# Mutations in a minibinder against a CENP-V/GFA domain-containing protein

The target is a CENP-V/GFA domain-containing protein from Alphaproteobacteria.

Target sequence: MRDGEKTFRMTGGCRCGAIRYDVTTAPLFVMACHCTDCQQQTSSAFSLGMPVDKDGFSLTGQPAVMTKTADSGNESRAYRCGTCAVWTHTTTDGSPDMVIVRPSTLDDTRWVKPVAQIYVRSAMPWARLTLPHSYEEEFDDPAEIVETFRSSGILDTIS

Starting binder sequence: GYNLSRAEALEIHNDVANKTPRPKRNMEKIYRGVPDPREALRIIYIIYRNVMPKESVERLKEVL

Folding the sequences together gives this model.
């Protein structure tokens, strides 16, 4: 643990600059999601998600909001720049105290490394990752993912 | 609040975990795995507040 707990800060945003955000608390973890919605939303094999404490997330600009209702009845909201369409973050009713940042939209992405992957059952075979935690669908409880990420030393590499 | 000691944090953690038996073992895993006890309690709060008794939610709010 860092003594004196230095001010933590990461910045990011969309491609055109209309949406900017700050993250001032350490992320809970980084994960990859192979679900087909994420594949379509990113035009890629998987999305990356970085849950952060809502109290440590601040936003400048007015993103477009695309709402989806899960089978559970929980709403999920994808936030995209209305000008350049970049998907910067998601909120969900299932985790109301978190914001799921898309860490590919950070200004510095060199440290970004997932420790878990979900929805592997729909992964493109060539894109399956070798990670400590893999789930065919979702995890039931994120505790082991948090433990792996927070004990990994990854946060020490963020400058 | 601001000056939460390690002993106070542990007492709060044990009280909350004992009253939330389904995820209790997972709460213990987070508390051990996150070295700063205030940060551990904050993570436990944001993950599990929806399954805690209201008294446990309020107790955590008082120190976070």
């Amino acid at each position: 643990m860092r003594d004196g707990e230095k001010t933590f800060r990461m910045t990011g945003g969309c491609r055109c600059g209309a949406i900017r955000y700050d993250v001032t608390t350490a992320p809970l973890f980084v994960m990859a999601c192979h679900c087909t919605d994420c594949q379509q939303q990113t035009s890629s094999a998987f999305s990356l998600g970085m849950p952060v404490d809502k109290d440590g997330f601040s936003l400048t600009g007015q993103p477009a909001v695309m709402t989806k209702t899960a089978d559970s009845g929980n709403e999920s909201r994808a936030y995209r720049c209305g000008t350049c369409a970049v998907w910067t973050h998601t909120t969900t009713d299932g985790s109301p105290d978190m914001v799921i940042v898309r860490p590919s939209t950070l200004d510095d992405t060199r440290w970004v490394k997932p420790v878990a992957q979900i929805y592997v059952r729909s992964a493109m075979p060539w894109a399956r990752l070798t990670l400590p935690h893999s789930y065919e669908e979702e995890f039931d409880d994120p505790a082991e993912i948090v433990e792996t990420f927070r004990s990994s030393g990854i946060l020490d590499t963020i400058s | 609040g601001y000056n939460l000691s390690r002993a106070e944090a542990l007492e709060i953690h044990n009280d909350v975990a004992n009253k939330t038996p389904r995820p209790k073992r997972n709460m213990e895993k987070i508390y051990r795995g996150v070295p700063d006890p205030r940060e551990a309690l904050r993570i436990i709060y944001i993950i599990y507040r929806n399954v805690m008794p209201k008294e446990s939610v309020e107790r955590l709010k008082e120190v976070l």

Nothing here was measured: all structures and effects on binding are a model's predictions.

## I47->A

In the binder's third helix, I47 rests against target L28 and P142. What happens when it is shortened to alanine?

Prediction: The variant scores far below the starting design and is dropped. It cannot be placed reliably on the target, so its contacts are unknown. A methyl group is probably too small to cover this nonpolar patch.

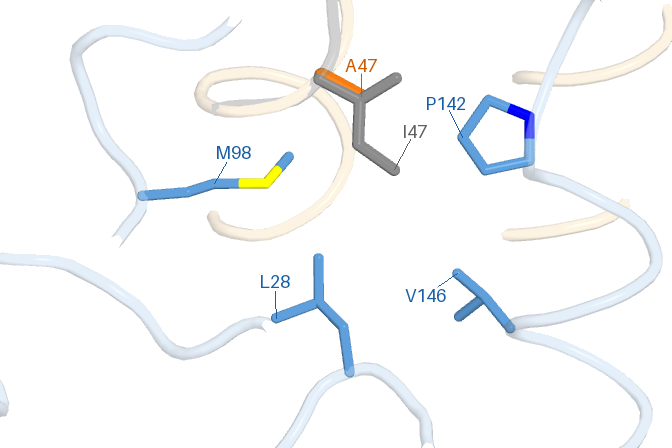
I47->A overlaid on the earlier pose, with the old side chain gray, the new one orange, and target L28, M98, P142 and V146 blue. In every panel, a dashed line is a polar contact in that particular model; the discussion ignores those that don't recur across predictions.

## N50->I

Binder loop residue N50 only grazes target G94. How does a hydrophobic isoleucine fare here?

Prediction: Predicted affinity falls sharply, and N50 stays. No dependable binding pose emerges, and the slight original contact does not explain the loss. The loop may need a backbone shape that suits asparagine better than a β-branched residue.

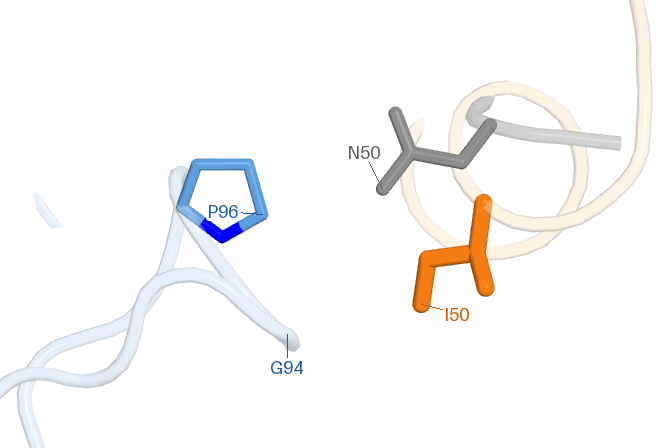
N50->I overlaid on the earlier pose, near target G94 and P96.

## K29->I

K29, in the binder's second helix, lies against target E144 and E147. What follows from exchanging its positive charge for isoleucine?

Prediction: The mutation is predicted to stabilize the complex, and this variant becomes the best design so far. I29 touches both target glutamates and adds A143. Lysine formed no salt bridge here, so the position probably rewards nonpolar packing more than charge, despite its acidic surroundings.

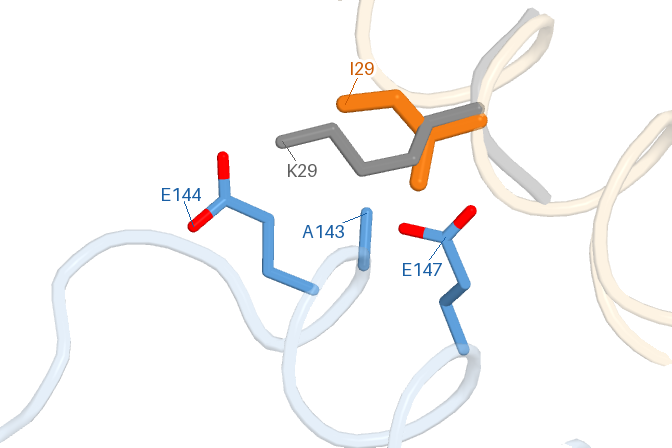
K29->I beside target A143, E144 and E147.

## E39->Q

E39, in the binder's third helix, forms a salt bridge with target R150. What does the similarly shaped but neutral glutamine do?

Prediction: Predicted affinity is much lower than for the best design so far, so E39 remains. Q39 holds target R150 through a hydrogen bond instead. Losing the negative charge next to arginine is a plausible cause.

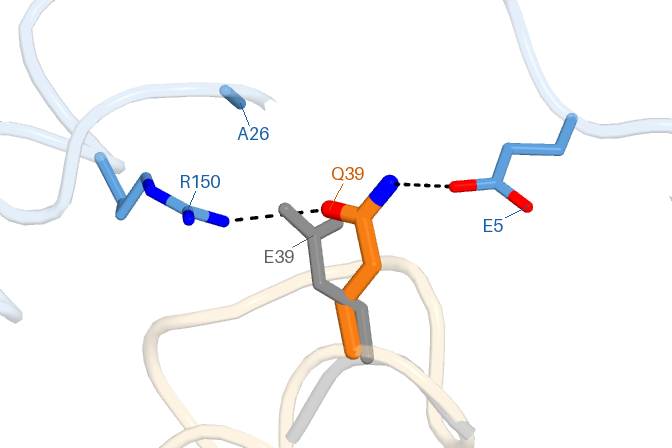
E39->Q with target E5, A26 and R150.

## N26->Q

Binder N26, in the second helix, hydrogen-bonds to target D141 and sits against both it and A143. Does lengthening it by one methylene matter?

Prediction: The variant scores about level with the best design so far and is not adopted. Q26 touches both target residues but loses the hydrogen bond, suggesting that the bond is dispensable while the packing persists.

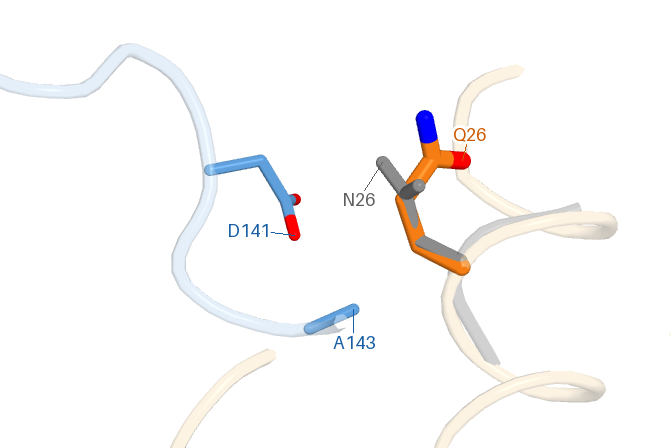
N26->Q next to target D141 and A143.

## N26->S

What if N26, with its hydrogen bond and packing at target D141 and A143, instead becomes the smaller serine?

Prediction: Predicted affinity falls, and asparagine stays. S26 keeps the hydrogen bond but gives up the packing. Elsewhere, binder I43 leaves target L28, and binder R38 meets the like-charged target R2. Any of these shifts could contribute to the loss.

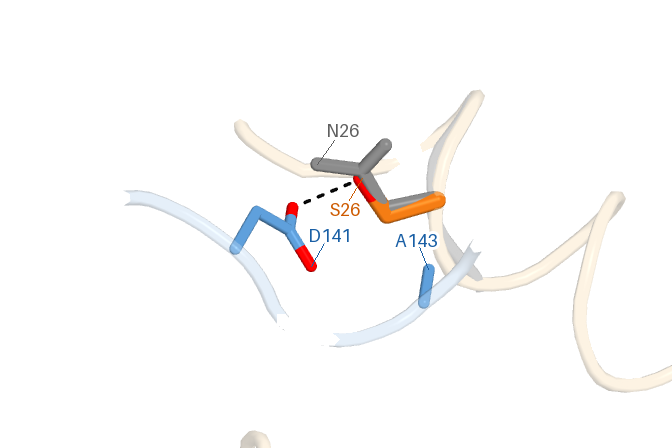
N26->S next to target D141 and A143.

## I46->L

In the best design so far, third-helix residue I46 contacts target L28, D53 and D97. How does its isomer leucine compare?

Prediction: Predicted affinity hardly moves, and I46 is retained. Of those target contacts, L46 keeps only D53. The reduced contact does not account for the even result, though similar size and hydrophobicity may be enough.

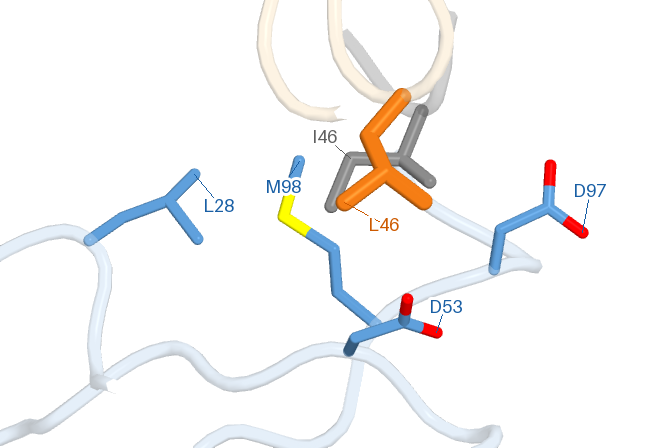
I46->L among target L28, D53, D97 and M98.

## V34->G

V34, in the loop after the binder's second helix, leans on target R150. What comes of removing its side chain?

Prediction: The variant scores about the same as the best design so far, which keeps V34. G34 scarcely reaches target R150, binder E39 loses its salt bridge, and binder I29 parts from target A143 and E144. A new hydrogen bond from the backbone of binder I30 to target R150 may compensate. The E39 salt bridge thus seems replaceable in some arrangements.

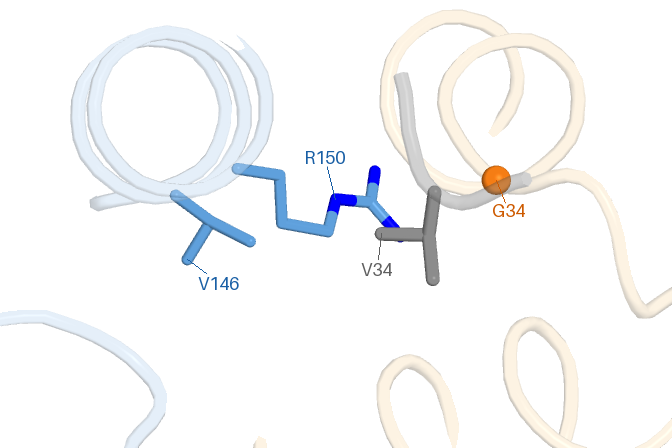
V34->G near target V146 and R150.

## G33->A

G33, at the end of the binder's second helix, makes only glancing contact with target E147 and R150. What does adding a methyl group do?

Prediction: Predicted affinity rises, and A33 joins I29 in the best design so far. Alanine settles against target E147, although binder I29 loses contact with target E144. The methyl probably fills a small gap, and alanine may also steady the helix better than flexible glycine.

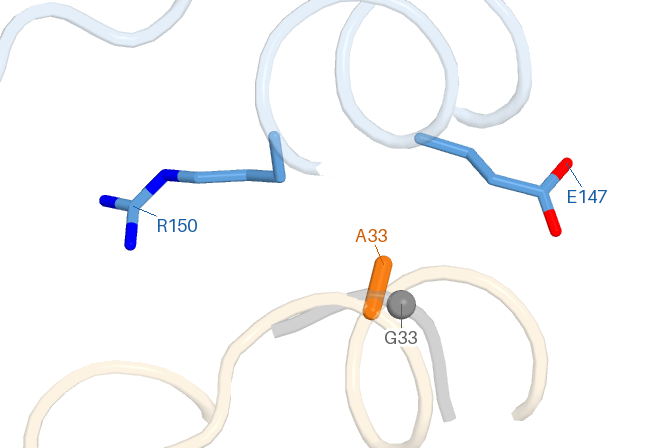
G33->A beside target E147 and R150.

## N26->S with A33 present

Binder N26 still hydrogen-bonds to target D141 and touches both it and A143. How does serine fare now that the binder carries A33?

Prediction: This time predicted affinity is essentially unchanged, and N26 stays. S26 again keeps only the hydrogen bond, but the shifts at binder R38 and I43 do not recur. The earlier loss may therefore owe more to those shifts than to local packing.

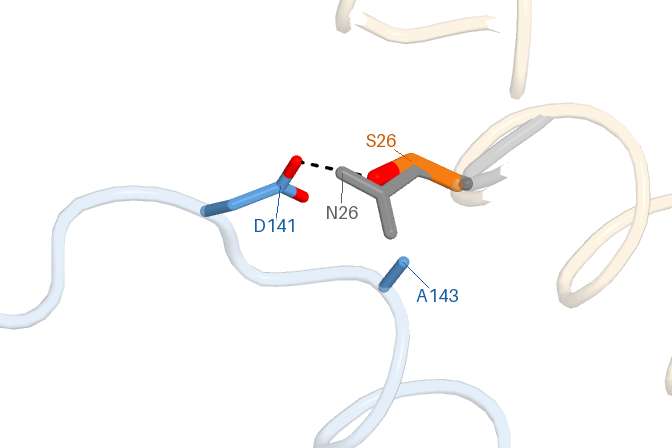
N26->S in the A33 design, with target D141 and A143.

## Y48->K

Y48, in the binder's third helix, lies against target D141 and hydrogen-bonds to it. What happens with a lysine facing this aspartate?

Prediction: The mutation is predicted to destabilize the complex severely and is discarded. K48 forms a salt bridge with target D141, but the tyrosine's packing is gone, and binder I46 loses target L28. A flexible charge pair apparently cannot replace a rigid ring that both packs and positions a hydroxyl.

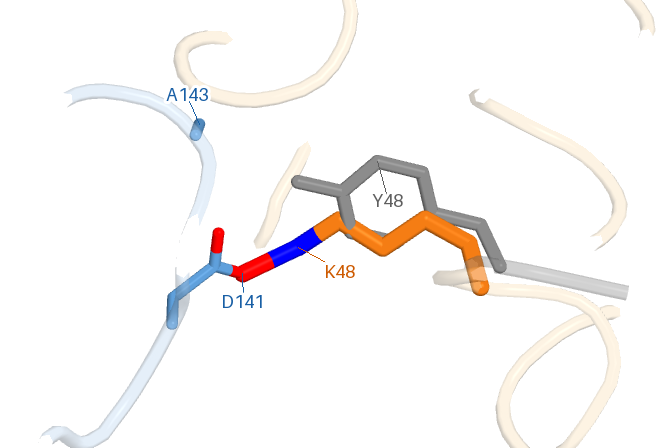
Y48->K with target D141 and A143.

## I43->V

Binder I43, in the third helix, touches target L28. What is the effect of valine, one carbon smaller?

Prediction: The variant scores roughly even with the best design so far, and I43 is kept. V43 only brushes target L28. This contact seems secondary, perhaps because binder I46 and I47 also cover that leucine.

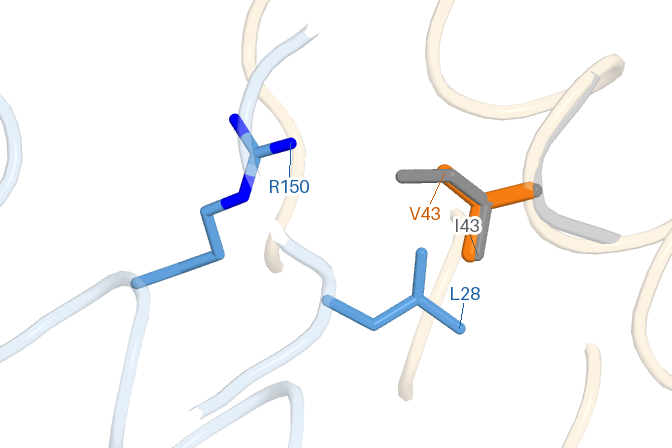
I43->V near target L28 and R150.

## R42->K

R42, in the binder's third helix, lies along target D53 and forms salt bridges with both D53 and D55. How does lysine compare?

Prediction: Predicted affinity holds about steady, and R42 remains. K42 reproduces the packing and both salt bridges, though binder R49 loses its packing against target D97. Either long, positive side chain appears to suit this acidic pair.

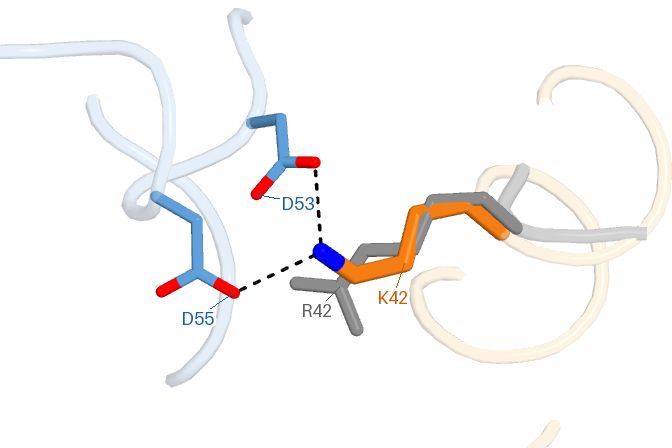
R42->K facing target D53 and D55.

## P23->K

P23, in the loop before the binder's second helix, has no consistent contact with the target. Does lysine here change anything?

Prediction: The variant scores above the best design so far and replaces it, carrying K23, I29 and A33. K23 forms a salt bridge with target D141. It likely helps because it adds a charge pair while binder N26 and Y48 keep their hold on that aspartate. Removing proline may also let the loop adjust.

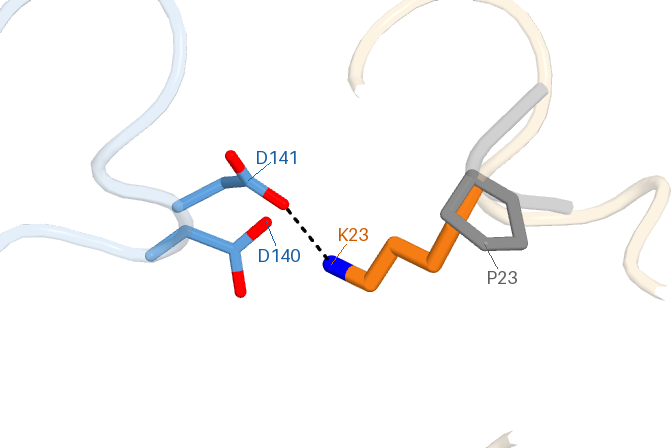
P23->K near target D140 and D141.

## I46->Q

Binder I46 now contacts target L28, D53, D97 and M98. What does polar glutamine do in this mixed environment?

Prediction: Predicted affinity falls steeply, so I46 stays. Q46 hydrogen-bonds to target D53 and touches M98 but loses L28 and D97. Binder R42 loses its packing with target D53 and its bridge to D55, and binder V34 leaves target R150. One hydrogen bond probably cannot repay the lost nonpolar contact and the disturbed neighbors.

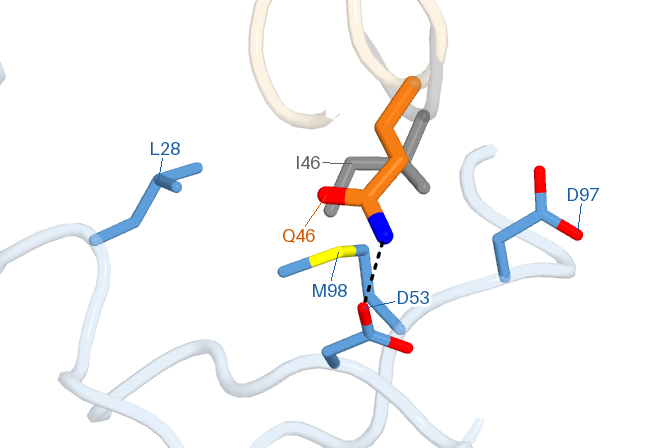
I46->Q among target L28, D53, D97 and M98.

## R42->Y

Binder R42 pairs its charge with target D53 and D55. What happens when an aromatic tyrosine takes its place?

Prediction: The variant scores far below the best design so far and is set aside. Y42 touches and hydrogen-bonds to target D53, but both salt bridges vanish, as does the contact between binder I46 and that aspartate. Since lysine is tolerated, positive charge is probably what this position needs.

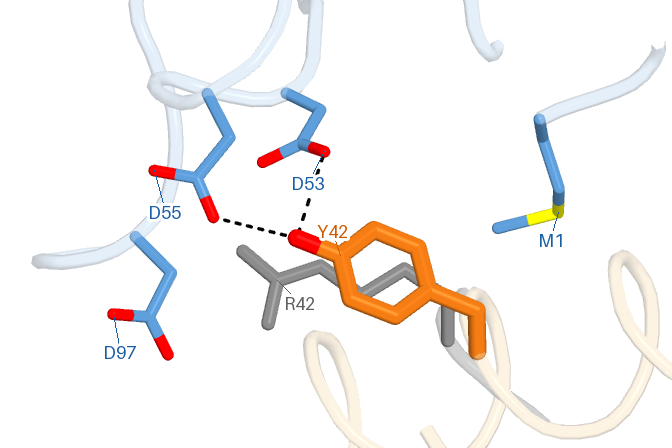
R42->Y with target M1, D53, D55 and D97.

## I29->A

Binder I29 now sits against target A143 and E147. How does the smaller, helix-favoring alanine perform?

Prediction: Predicted affinity is lower, and I29 is retained. A29 makes only marginal contact with target E147. This suggests that the gain from K29->I depends on isoleucine's nonpolar bulk, beyond any effect of removing the charge.

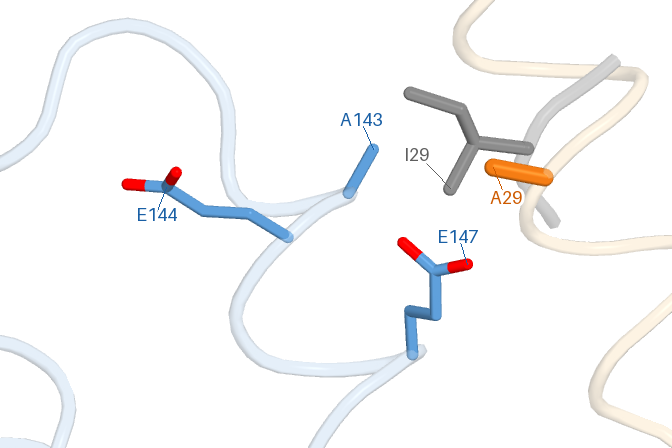
I29->A beside target A143, E144 and E147.

## R42->K with K23 present

Binder R42 still bridges target D53 and D55. What does lysine do here once the binder carries K23?

Prediction: Predicted affinity again shows little change, and the mutation is not carried forward. K42 keeps the same target contacts, while binder I30 gains one with target V146. The result supports the inference that charge matters more here than arginine's particular shape.

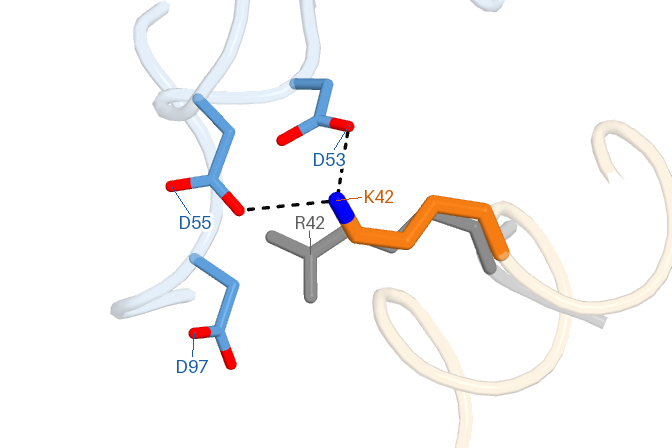
R42->K in the K23 design, with target D53, D55 and D97.

## I46->F

Binder I46 lies among target L28, D53, D97 and M98. What follows from a larger hydrophobic residue, phenylalanine?

Prediction: The mutation is predicted to destabilize the complex, and I46 stays. F46 reaches target D53, D97 and M98 but not L28. Binder I47 also loses target L28, and binder R42 no longer lies against target D53. Given that leucine is tolerated, the ring is probably too bulky and displaces its neighbors.

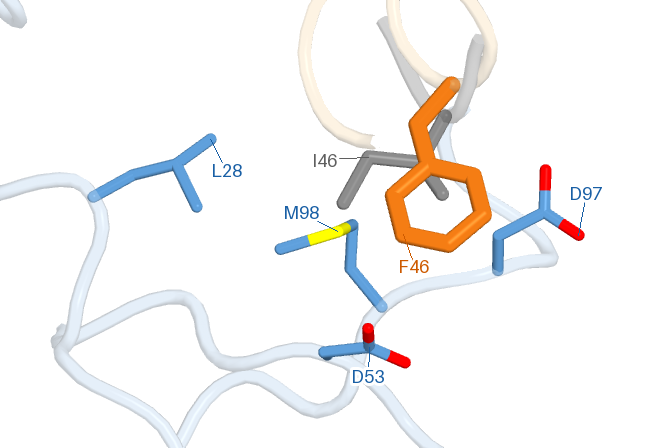
I46->F among target L28, D53, D97 and M98.

## The final design: P23->K, K29->I and G33->A

The best design overall carries these three mutations. It scores far above the starting design, and its interface is predicted with confidence.

Final binder sequence: GYNLSRAEALEIHNDVANKTPRKKRNMEIIYRAVPDPREALRIIYIIYRNVMPKESVERLKEVL

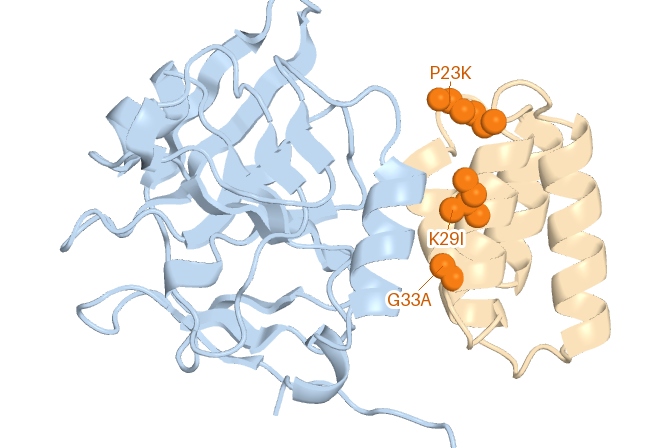
The final complex, with the target pale blue, the binder pale orange, and the side chains from P23->K, K29->I and G33->A as orange spheres.

## What this target wants from a binder

The predictions favor an aliphatic center on the binder's third helix, with I47 against target L28 and P142, and isoleucine or leucine at position 46. On the second helix, they favor isoleucine at 29 and alanine at 33, covering target A143 and E147.

Around these, they favor complementary charges on the binder: glutamate at 39 for target R150, arginine or lysine at 42 for target D53 and D55, and lysine at 23 for target D141, which binder Y48 also engages. Binder positions 26, 34 and 43 appear more forgiving, although serine at 26 depends on context.

Predicted affinity suffers when binder position 29 or 47 shrinks to alanine, 46 becomes polar or aromatic, 39 or 42 loses its charge, or N50 becomes isoleucine. The predictions also argue against trading established packing for a new polar bond, as in Y48->K and I46->Q, and favor adding such a bond where the existing contacts stay intact.